# Designing a minibinder against invasion protein IalB

The target is invasion protein IalB from Paracoccaceae: MKAEAKREGAKRIGARLAAAALALAAAAAAPAQATAQQSTNRVEAFRDWSVFTADAGGPVCWIVTQPQSSVATRSGKPVQVQRGDIYLTVAVRPRQGVNSEIAMVAGYPFRDGSTVKAEVGSRSFELFTEGENAWTYPNDDGEIINAMKAGAAIVMTGVSSRGTTTIDRFSLLGFTDALTSAQTRCK

The starting binder has 68 residues: MKLTEKEKQKKKGLSKRSVFAEFVKLLMKFDKEQKENGGSDDSKPALEKLVEKFTEMLEKAEAAEAAQ

Predicted complex (target, then binder):
């Protein structure tokens, strides 16, 4: 499994990257890369995180992951719920003065006035909500980013407008490399 | 009525971040569909229109927040 250390960064290139000599032979099969599906906005992957870019009156980058696991409870009991796609993102939008804006897209509308609890290791942070989105308070961003760089997972607990509690676990494997790439690309 | 520090943080850039969040949702849907469908040429004009719409909405949000 040692060769899998580049798993996230190699997903665009075929994810099956072997060690040096065989990987070079696999890379010589460049036609497979020419036939691979590629979004013009998806530019890199680092383990469980992907890097995206766009040009929208200036550079816009974001890194994104989806949950490793998601569970829901209502009145303390497990329930199955239908949700839209779930994302955890960090945006770099220098034209708007955004250096590292952390957001969660929950795939459901949050209960009005509720917050999301973010847990990383022994650290806990509050995110405010609006609609289907949750954001960190900007004054917390430095501490939250440092905790995420040091952690393996972040757990997000929120409550829907219907009173369902969701618990979403996101991998932080590749987070630091992905954020660095976005920050380098969007200056 | 005076805003608390947390309320100030919530309000700063709220329109812009809401526009961006919607853009991300739509773009990630296009990315997922491209991976499933092999990257159709028919999807490129829709993606370009999405980015153009996002740019337009972002500029409007910037103007509205600057007028405050």
């Amino acid at each position: 499994m040692k060769a899998e250390a580049k798993r996230e960064g190699a997903k665009r290139i075929g994810a099956r990257l072997a060690a040096a000599a065989l990987a070079l032979a696999a890379a010589a099969a460049a036609p497979a890369q020419a036939t691979a599906q590629q979004s013009t906005n998806r530019v890199e992957a680092f383990r469980d995180w992907s890097v995206f870019t766009a040009d929208a009156g200036g550079p816009v980058c974001w890194i994104v992951t989806q949950p490793q696991s998601s569970v829901a409870t209502r009145s303390g009991k497990p329930v199955q719920v239908q949700r839209g796609d779930i994302y955890l993102t960090v945006a770099v939008r220098p034209r708007q003065g955004v250096n590292s804006e952390i957001a969660m897209v929950a795939g459901y509308p949050f209960r009005d006035g509720s917050t999301v609890k973010a847990e990383v290791g022994s650290r806990s942070f509050e995110l405010f909500t609006e609609g289907e989105n949750a954001w960190t308070y900007p004054n917390d961003d430095g501490e939250i980013i440092n905790a995420m760089k040091a952690g393996a997972a972040i757990v997000m607990t929120g409550v829907s407008s219907r009173g369902t509690t969701t618990i979403d676990r996101f991998s932080l494997l590749g987070f630091t490399d992905a954020l660095t790439s976005a920050q380098t690309r969007c200056k | 009525m005076k805003l608390t520090e947390k309320e100030k943080q919530k309000k700063k850039g709220l329109s812009k971040r809401s526009v961006f969040a919607e853009f991300v949702k739509l773009l990630m849907k296009f990315d997922k569909e491209q991976k499933e469908n092999g990257g159709s040429d028919d999807s490129k004009p829709a993606l370009e229109k999405l980015v153009e719409k996002f740019t337009e909405m972002l500029e409007k949000a910037e103007a509205a927040e600057a007028a405050q």

The site centres on target strands carrying F52, V60, W62, V64 and Y87, bordered by charged residues. Binder helix 2 lays F20, F23, V24, L27 and M28 across this surface. Helix 1 reaches target Y137 to N139, and helix 3 meets target A56, R95 and Q96.

All structures and outcomes here are predictions, untested by experiment. Each variant is compared with the template, the best design so far. Residues belong to the binder unless marked as the target's.

## K16L/R17Q/K25R/E62I

Q: What happens when K16L/R17Q/K25R/E62I replaces four charged residues?

A: The modelled interface deteriorates sharply, with no reliable placement of the binder. In the template, K16 touches target Q96, while R17, K25 and E62 form salt bridges with target E101, E132 and R95, respectively. Neutralizing positions 17 and 62 is a plausible cause, though no change is isolated.

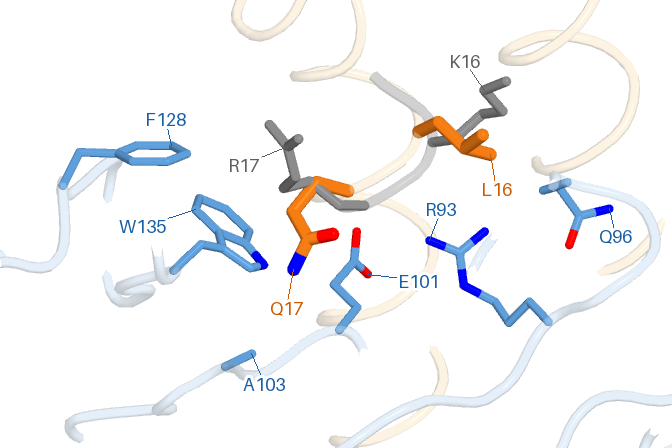
R17Q and K16L, overlaid on the template's pose near target Q96, E101 and W135, with old side chains gray, new ones orange and target residues blue. The close-ups each come from a single predicted structure, whose polar contacts are dashed; the text goes by what most predictions agree on, which may be fewer bonds.

## K6L/A21L/L27Y/F54S

Q: How does K6L/A21L/L27Y/F54S, spanning all three helices, fare?

A: It is predicted to bind worse. L6 cannot keep the salt bridge to target E126, and the small S54 leaves target A56. In a shifted pose, Y27 trades target F52 for A54. L21 gains packing on target A103, V105, N133 and W135, apparently without making up for the losses.

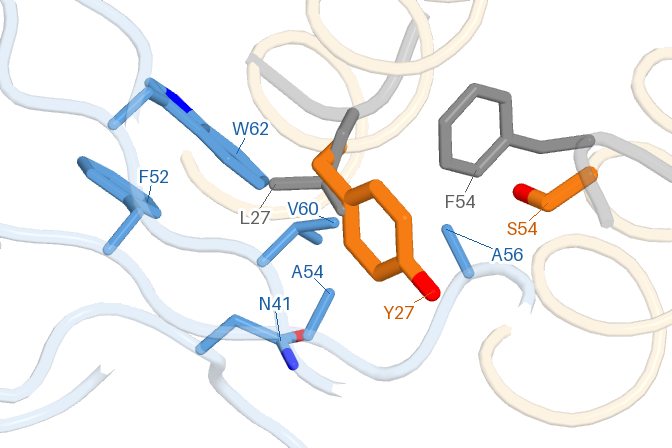
L27Y and F54S beside target F52, A54, A56 and W62.

## E5F/A21V/L47W/E59Q

Q: What should we expect from E5F/A21V/L47W/E59Q?

A: The modelled interface deteriorates. V21 and W47 settle against target W135 and N41, respectively, and Q59 stays peripheral. However, F5 loses the hydrogen bond to target N139, and nearby K6 and Q9 lose contacts too. A loosened helix 1 may outweigh the added packing.

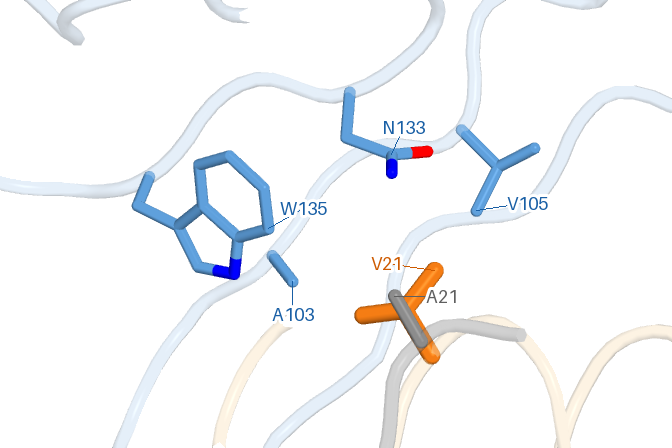
A21V beside target A103, V105, N133 and W135.

## R17E/D31F

Q: How does helix 2 respond to R17E/D31F?

A: Predicted binding is far worse, and no dependable pose emerges. R17E puts a negative charge where arginine pairs with the acidic target E101, while D31F removes the partner of target R42. Either disruption could contribute.

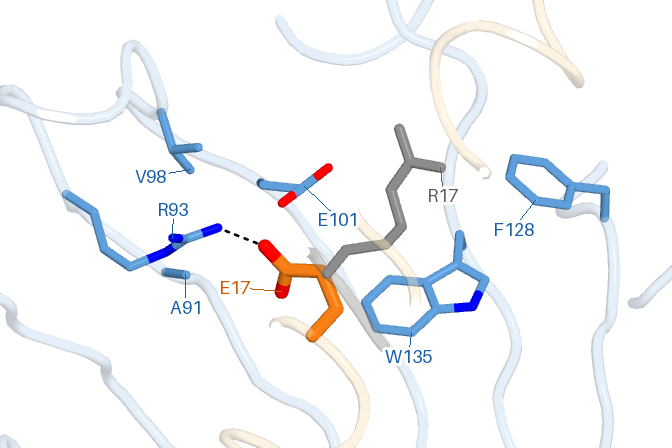
R17E near target E101, F128 and W135.

## V24A/E33G

Q: What does shortening two helix 2 residues through V24A/E33G do?

A: The variant is predicted to bind worse. A24 still touches target W62, but F20 loses target W62 and A91. Valine may support this neighbouring packing. Position 33 has no lasting target contact either way, although glycine could destabilize the helix.

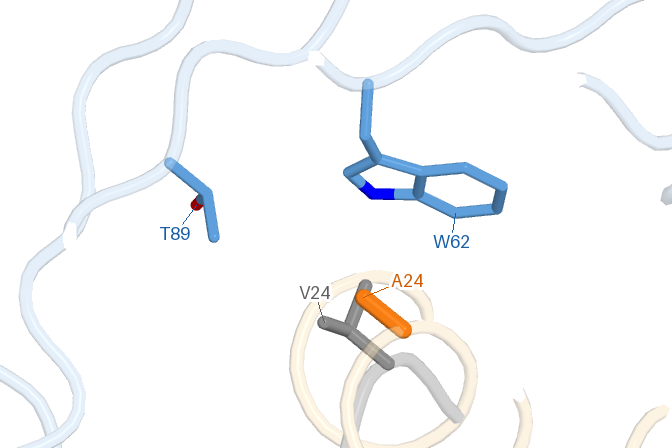
V24A beside target W62 and T89.

## F20Y/E36Q

Q: What follows from F20Y/E36Q, also in helix 2?

A: The modelled interface deteriorates. Y20 keeps most of the phenylalanine's packing and gains hydrogen bonds to target W62 and Q96, but leaves target A91. The pose moves, and K32 loses its salt bridge to target D85. Since position 36 stays off the interface, accommodating the hydroxyl may be the cost.

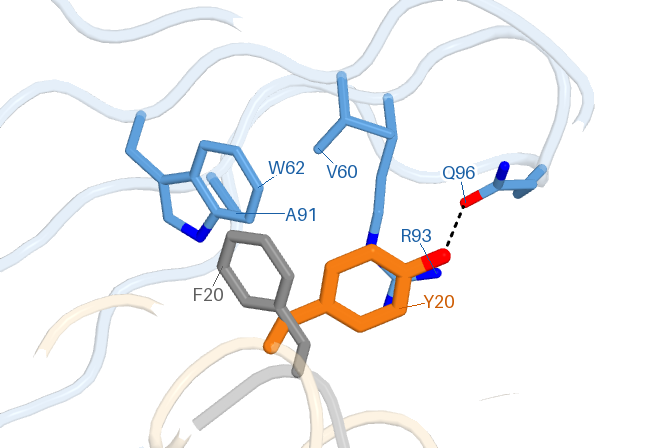
F20Y among target V60, W62, A91, R93 and Q96.

## Q9P/M28L/E33D/Q34R

Q: Where does Q9P/M28L/E33D/Q34R take the design?

A: It is predicted to bind much worse, with no convincing placement. The template's Q9 packs along target Y137 to N139 and hydrogen-bonds to the backbone there, while M28 meets target F52, V64 and Y87. Positions 33 and 34 lack steady contacts. Proline, which removes the glutamine amide and tends to break helices, is a reasonable suspect.

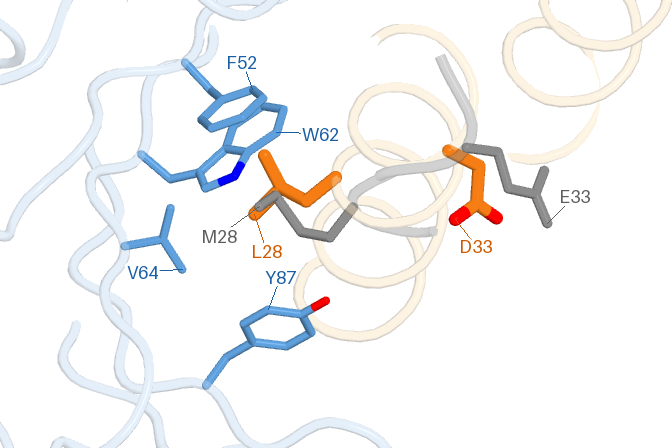
M28L and E33D overlaid on the template's pose, with target F52, W62, V64 and Y87.

## E5R/K16G/M28N/F54W

Q: What about E5R/K16G/M28N/F54W?

A: The modelled interface deteriorates severely, leaving the pose uncertain. M28N puts a short polar group where methionine covers a hydrophobic patch, and K16G may weaken helix 2. The contacts of E5 with target N139 and F54 with target A56 are also at stake, so blame cannot be assigned.

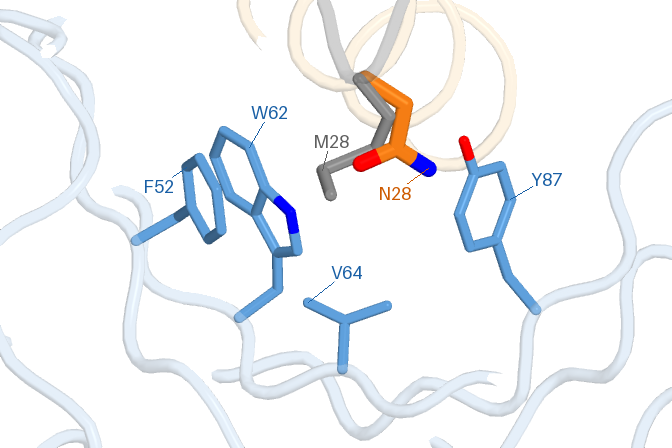
M28N overlaid on the template's pose beside target F52, V64 and Y87.

## K10P/K25H

Q: What is the effect of K10P/K25H in helices 1 and 2?

A: Binding is predicted to be far worse. P10 retains target F128, but positions 6, 9 and 10 all lose target Y137 as the binder shifts. H25 gives up target V105 and the salt bridge to target E132, only grazing target Y87. Helix distortion and lost charge pairing may both contribute.

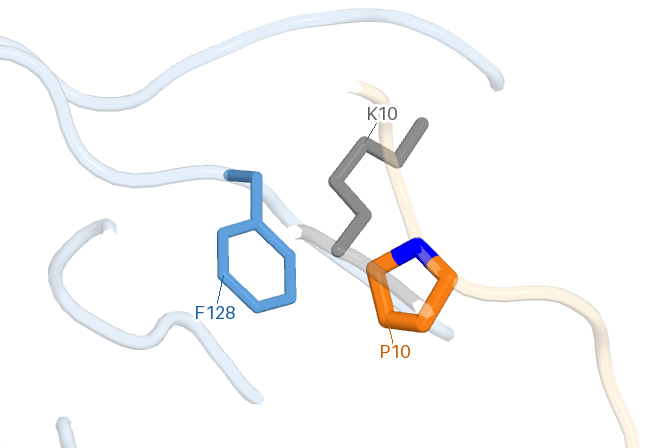
K10P beside target F128, with the template overlaid on the variant's pose.

## K16M/E59S

Q: How does K16M/E59S compare?

A: Predicted binding is essentially unchanged, so the starting design remains the template. Although the pose moves, M16 rests against target Q96 as lysine does, suggesting that this contact needs no positive charge. Position 59 only brushes target R95 in either form.

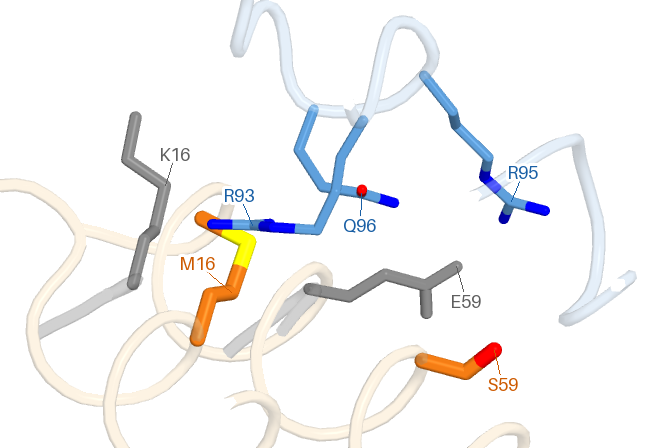
K16M and E59S near target R93, R95 and Q96.

## K16T/L26A

Q: What comes of K16T/L26A in helix 2?

A: The modelled interface improves, and both changes enter the template. T16 preserves the contact with target Q96, while position 26 has no steady partner before or after. Elsewhere, E62 adds packing against target R95. These small differences do not clearly explain the gain.

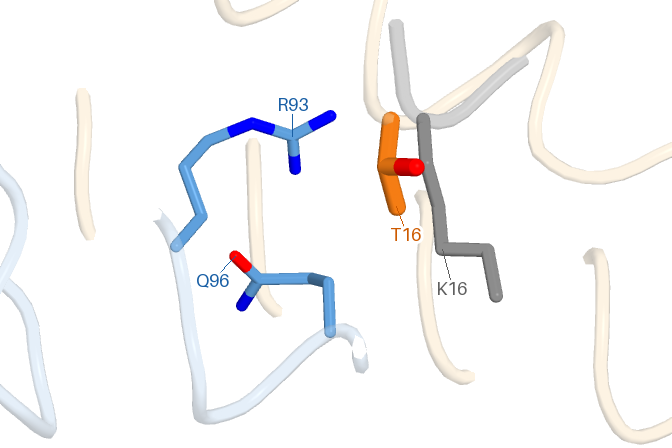
K16T beside target R93 and Q96.

## V24F/M28L

Q: How does the hydrophobic face take V24F/M28L?

A: Predicted binding stays about level, and neither change is kept. F24 reaches beyond target W62 to F52, V64, Y87 and T89. Meanwhile the pose shifts, L28 loses target V64, and F20 loses target W62 and A91. The larger ring seems to redistribute packing without a net benefit.

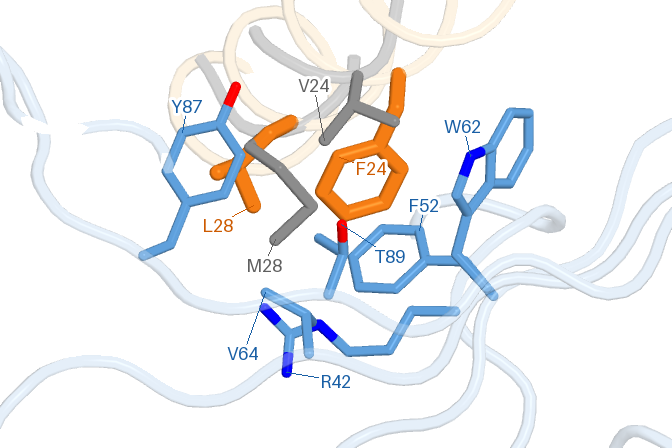
V24F and M28L among target F52, W62, V64, Y87 and T89.

## K25L/K44F

Q: What happens when K25L/K44F replaces two lysines?

A: The modelled interface is about as good as before, and the template stands. L25 keeps target V105 and exchanges the salt bridge with target E132 for packing on target Y87. In helix 3, F44 gains a contact with target Q38. The new packing may offset the lost charge pair.

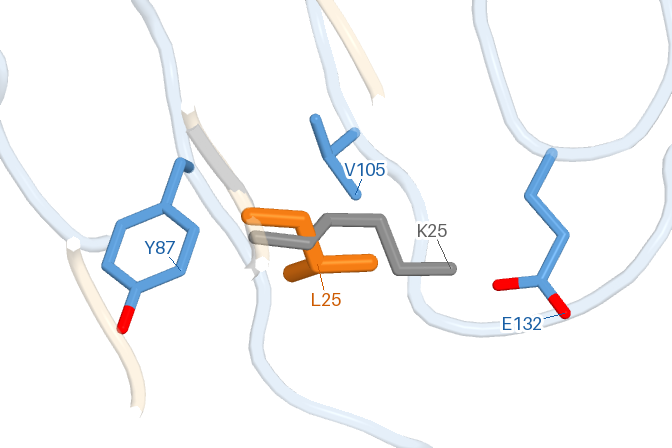
K25L beside target Y87, V105 and E132.

## L14R/G39P/K44E/L58F

Q: What does L14R/G39P/K44E/L58F do?

A: This variant is predicted to bind better and becomes the template. L14, which touches target W135 in the starting design, has no steady partner in the outgoing template, whereas R14 forms a salt bridge with target E130. In helix 3, F58 moves from target Q96 to A56, and E44 merely skims target Q38. P39 lies in a loop, off the interface. The new charge pair and aromatic packing are plausible contributors, but neither is tested alone.

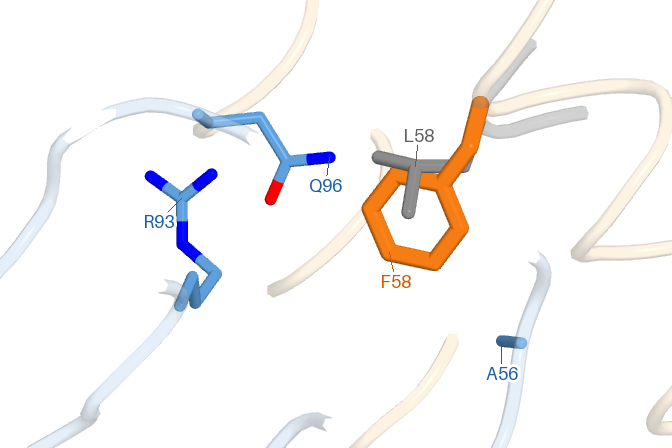
L58F near target A56, R93 and Q96.

## Q9F/R14K/R17M/P39Q

Q: How does the design fare with Q9F/R14K/R17M/P39Q?

A: The modelled interface deteriorates. K14 preserves the salt bridge to target E130, and Q39 remains out of contact. F9 touches target F128 and P138 but cannot keep the hydrogen bond to target N139, and K10 loses target Y137. M17 retains target E101 and W135 while losing F128. The changes at 9 and 17 therefore seem the likelier causes.

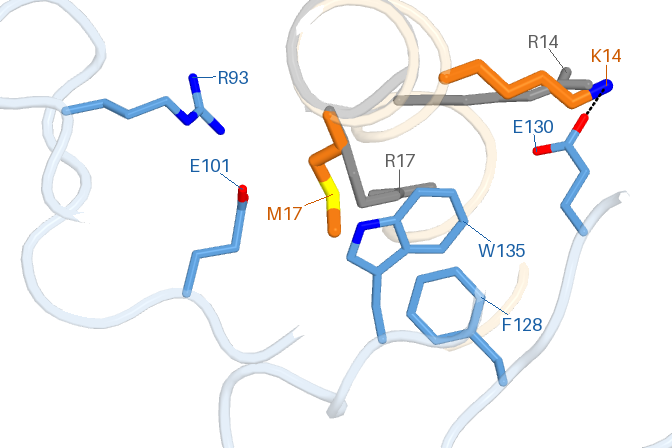
R17M and R14K near target E101, F128, E130 and W135, with the template overlaid on the variant's pose.

## What IalB asks of a binder

The best design overall carries L14R/K16T/L26A/G39P/K44E/L58F: MKLTEKEKQKKKGRSTRSVFAEFVKALMKFDKEQKENGPSDDSEPALEKLVEKFTEMFEKAEAAEAAQ

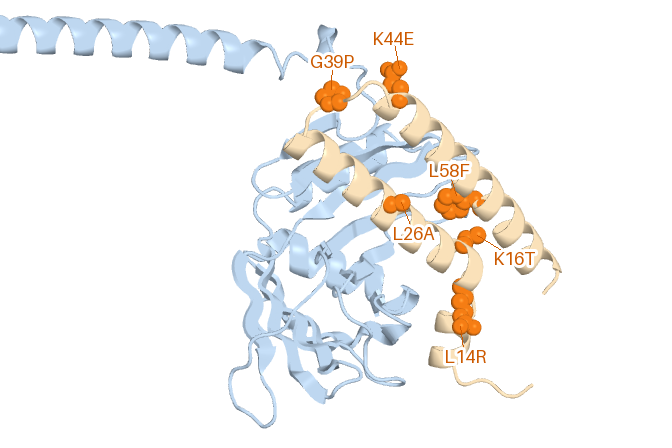
The final complex, with the target pale blue, the binder pale orange and side chains that differ from the start as orange spheres.

The predictions favor a hydrophobic face on helix 2, with F20, F23, V24 and L27 around target W62, and M28 against target F52, V64 and Y87. Complementary charges border it: R14, K25, D31, K32 and E62 pair with target E130, E132, R42, D85 and R95, respectively, although position 25 also appears to tolerate leucine.

They also favor arginine at 17, beside target E101 and W135, and an intact helix 1 with polar E5, K6, Q9 and K10. Every variant altering these positions fares worse, though always alongside other changes. Position 16 accepts uncharged threonine or methionine, and phenylalanine suits 58.

The modelled results argue against proline or glycine within helices, a short polar residue at 28, a hydroxyl at 20, and extra bulk that comes at the expense of established contacts.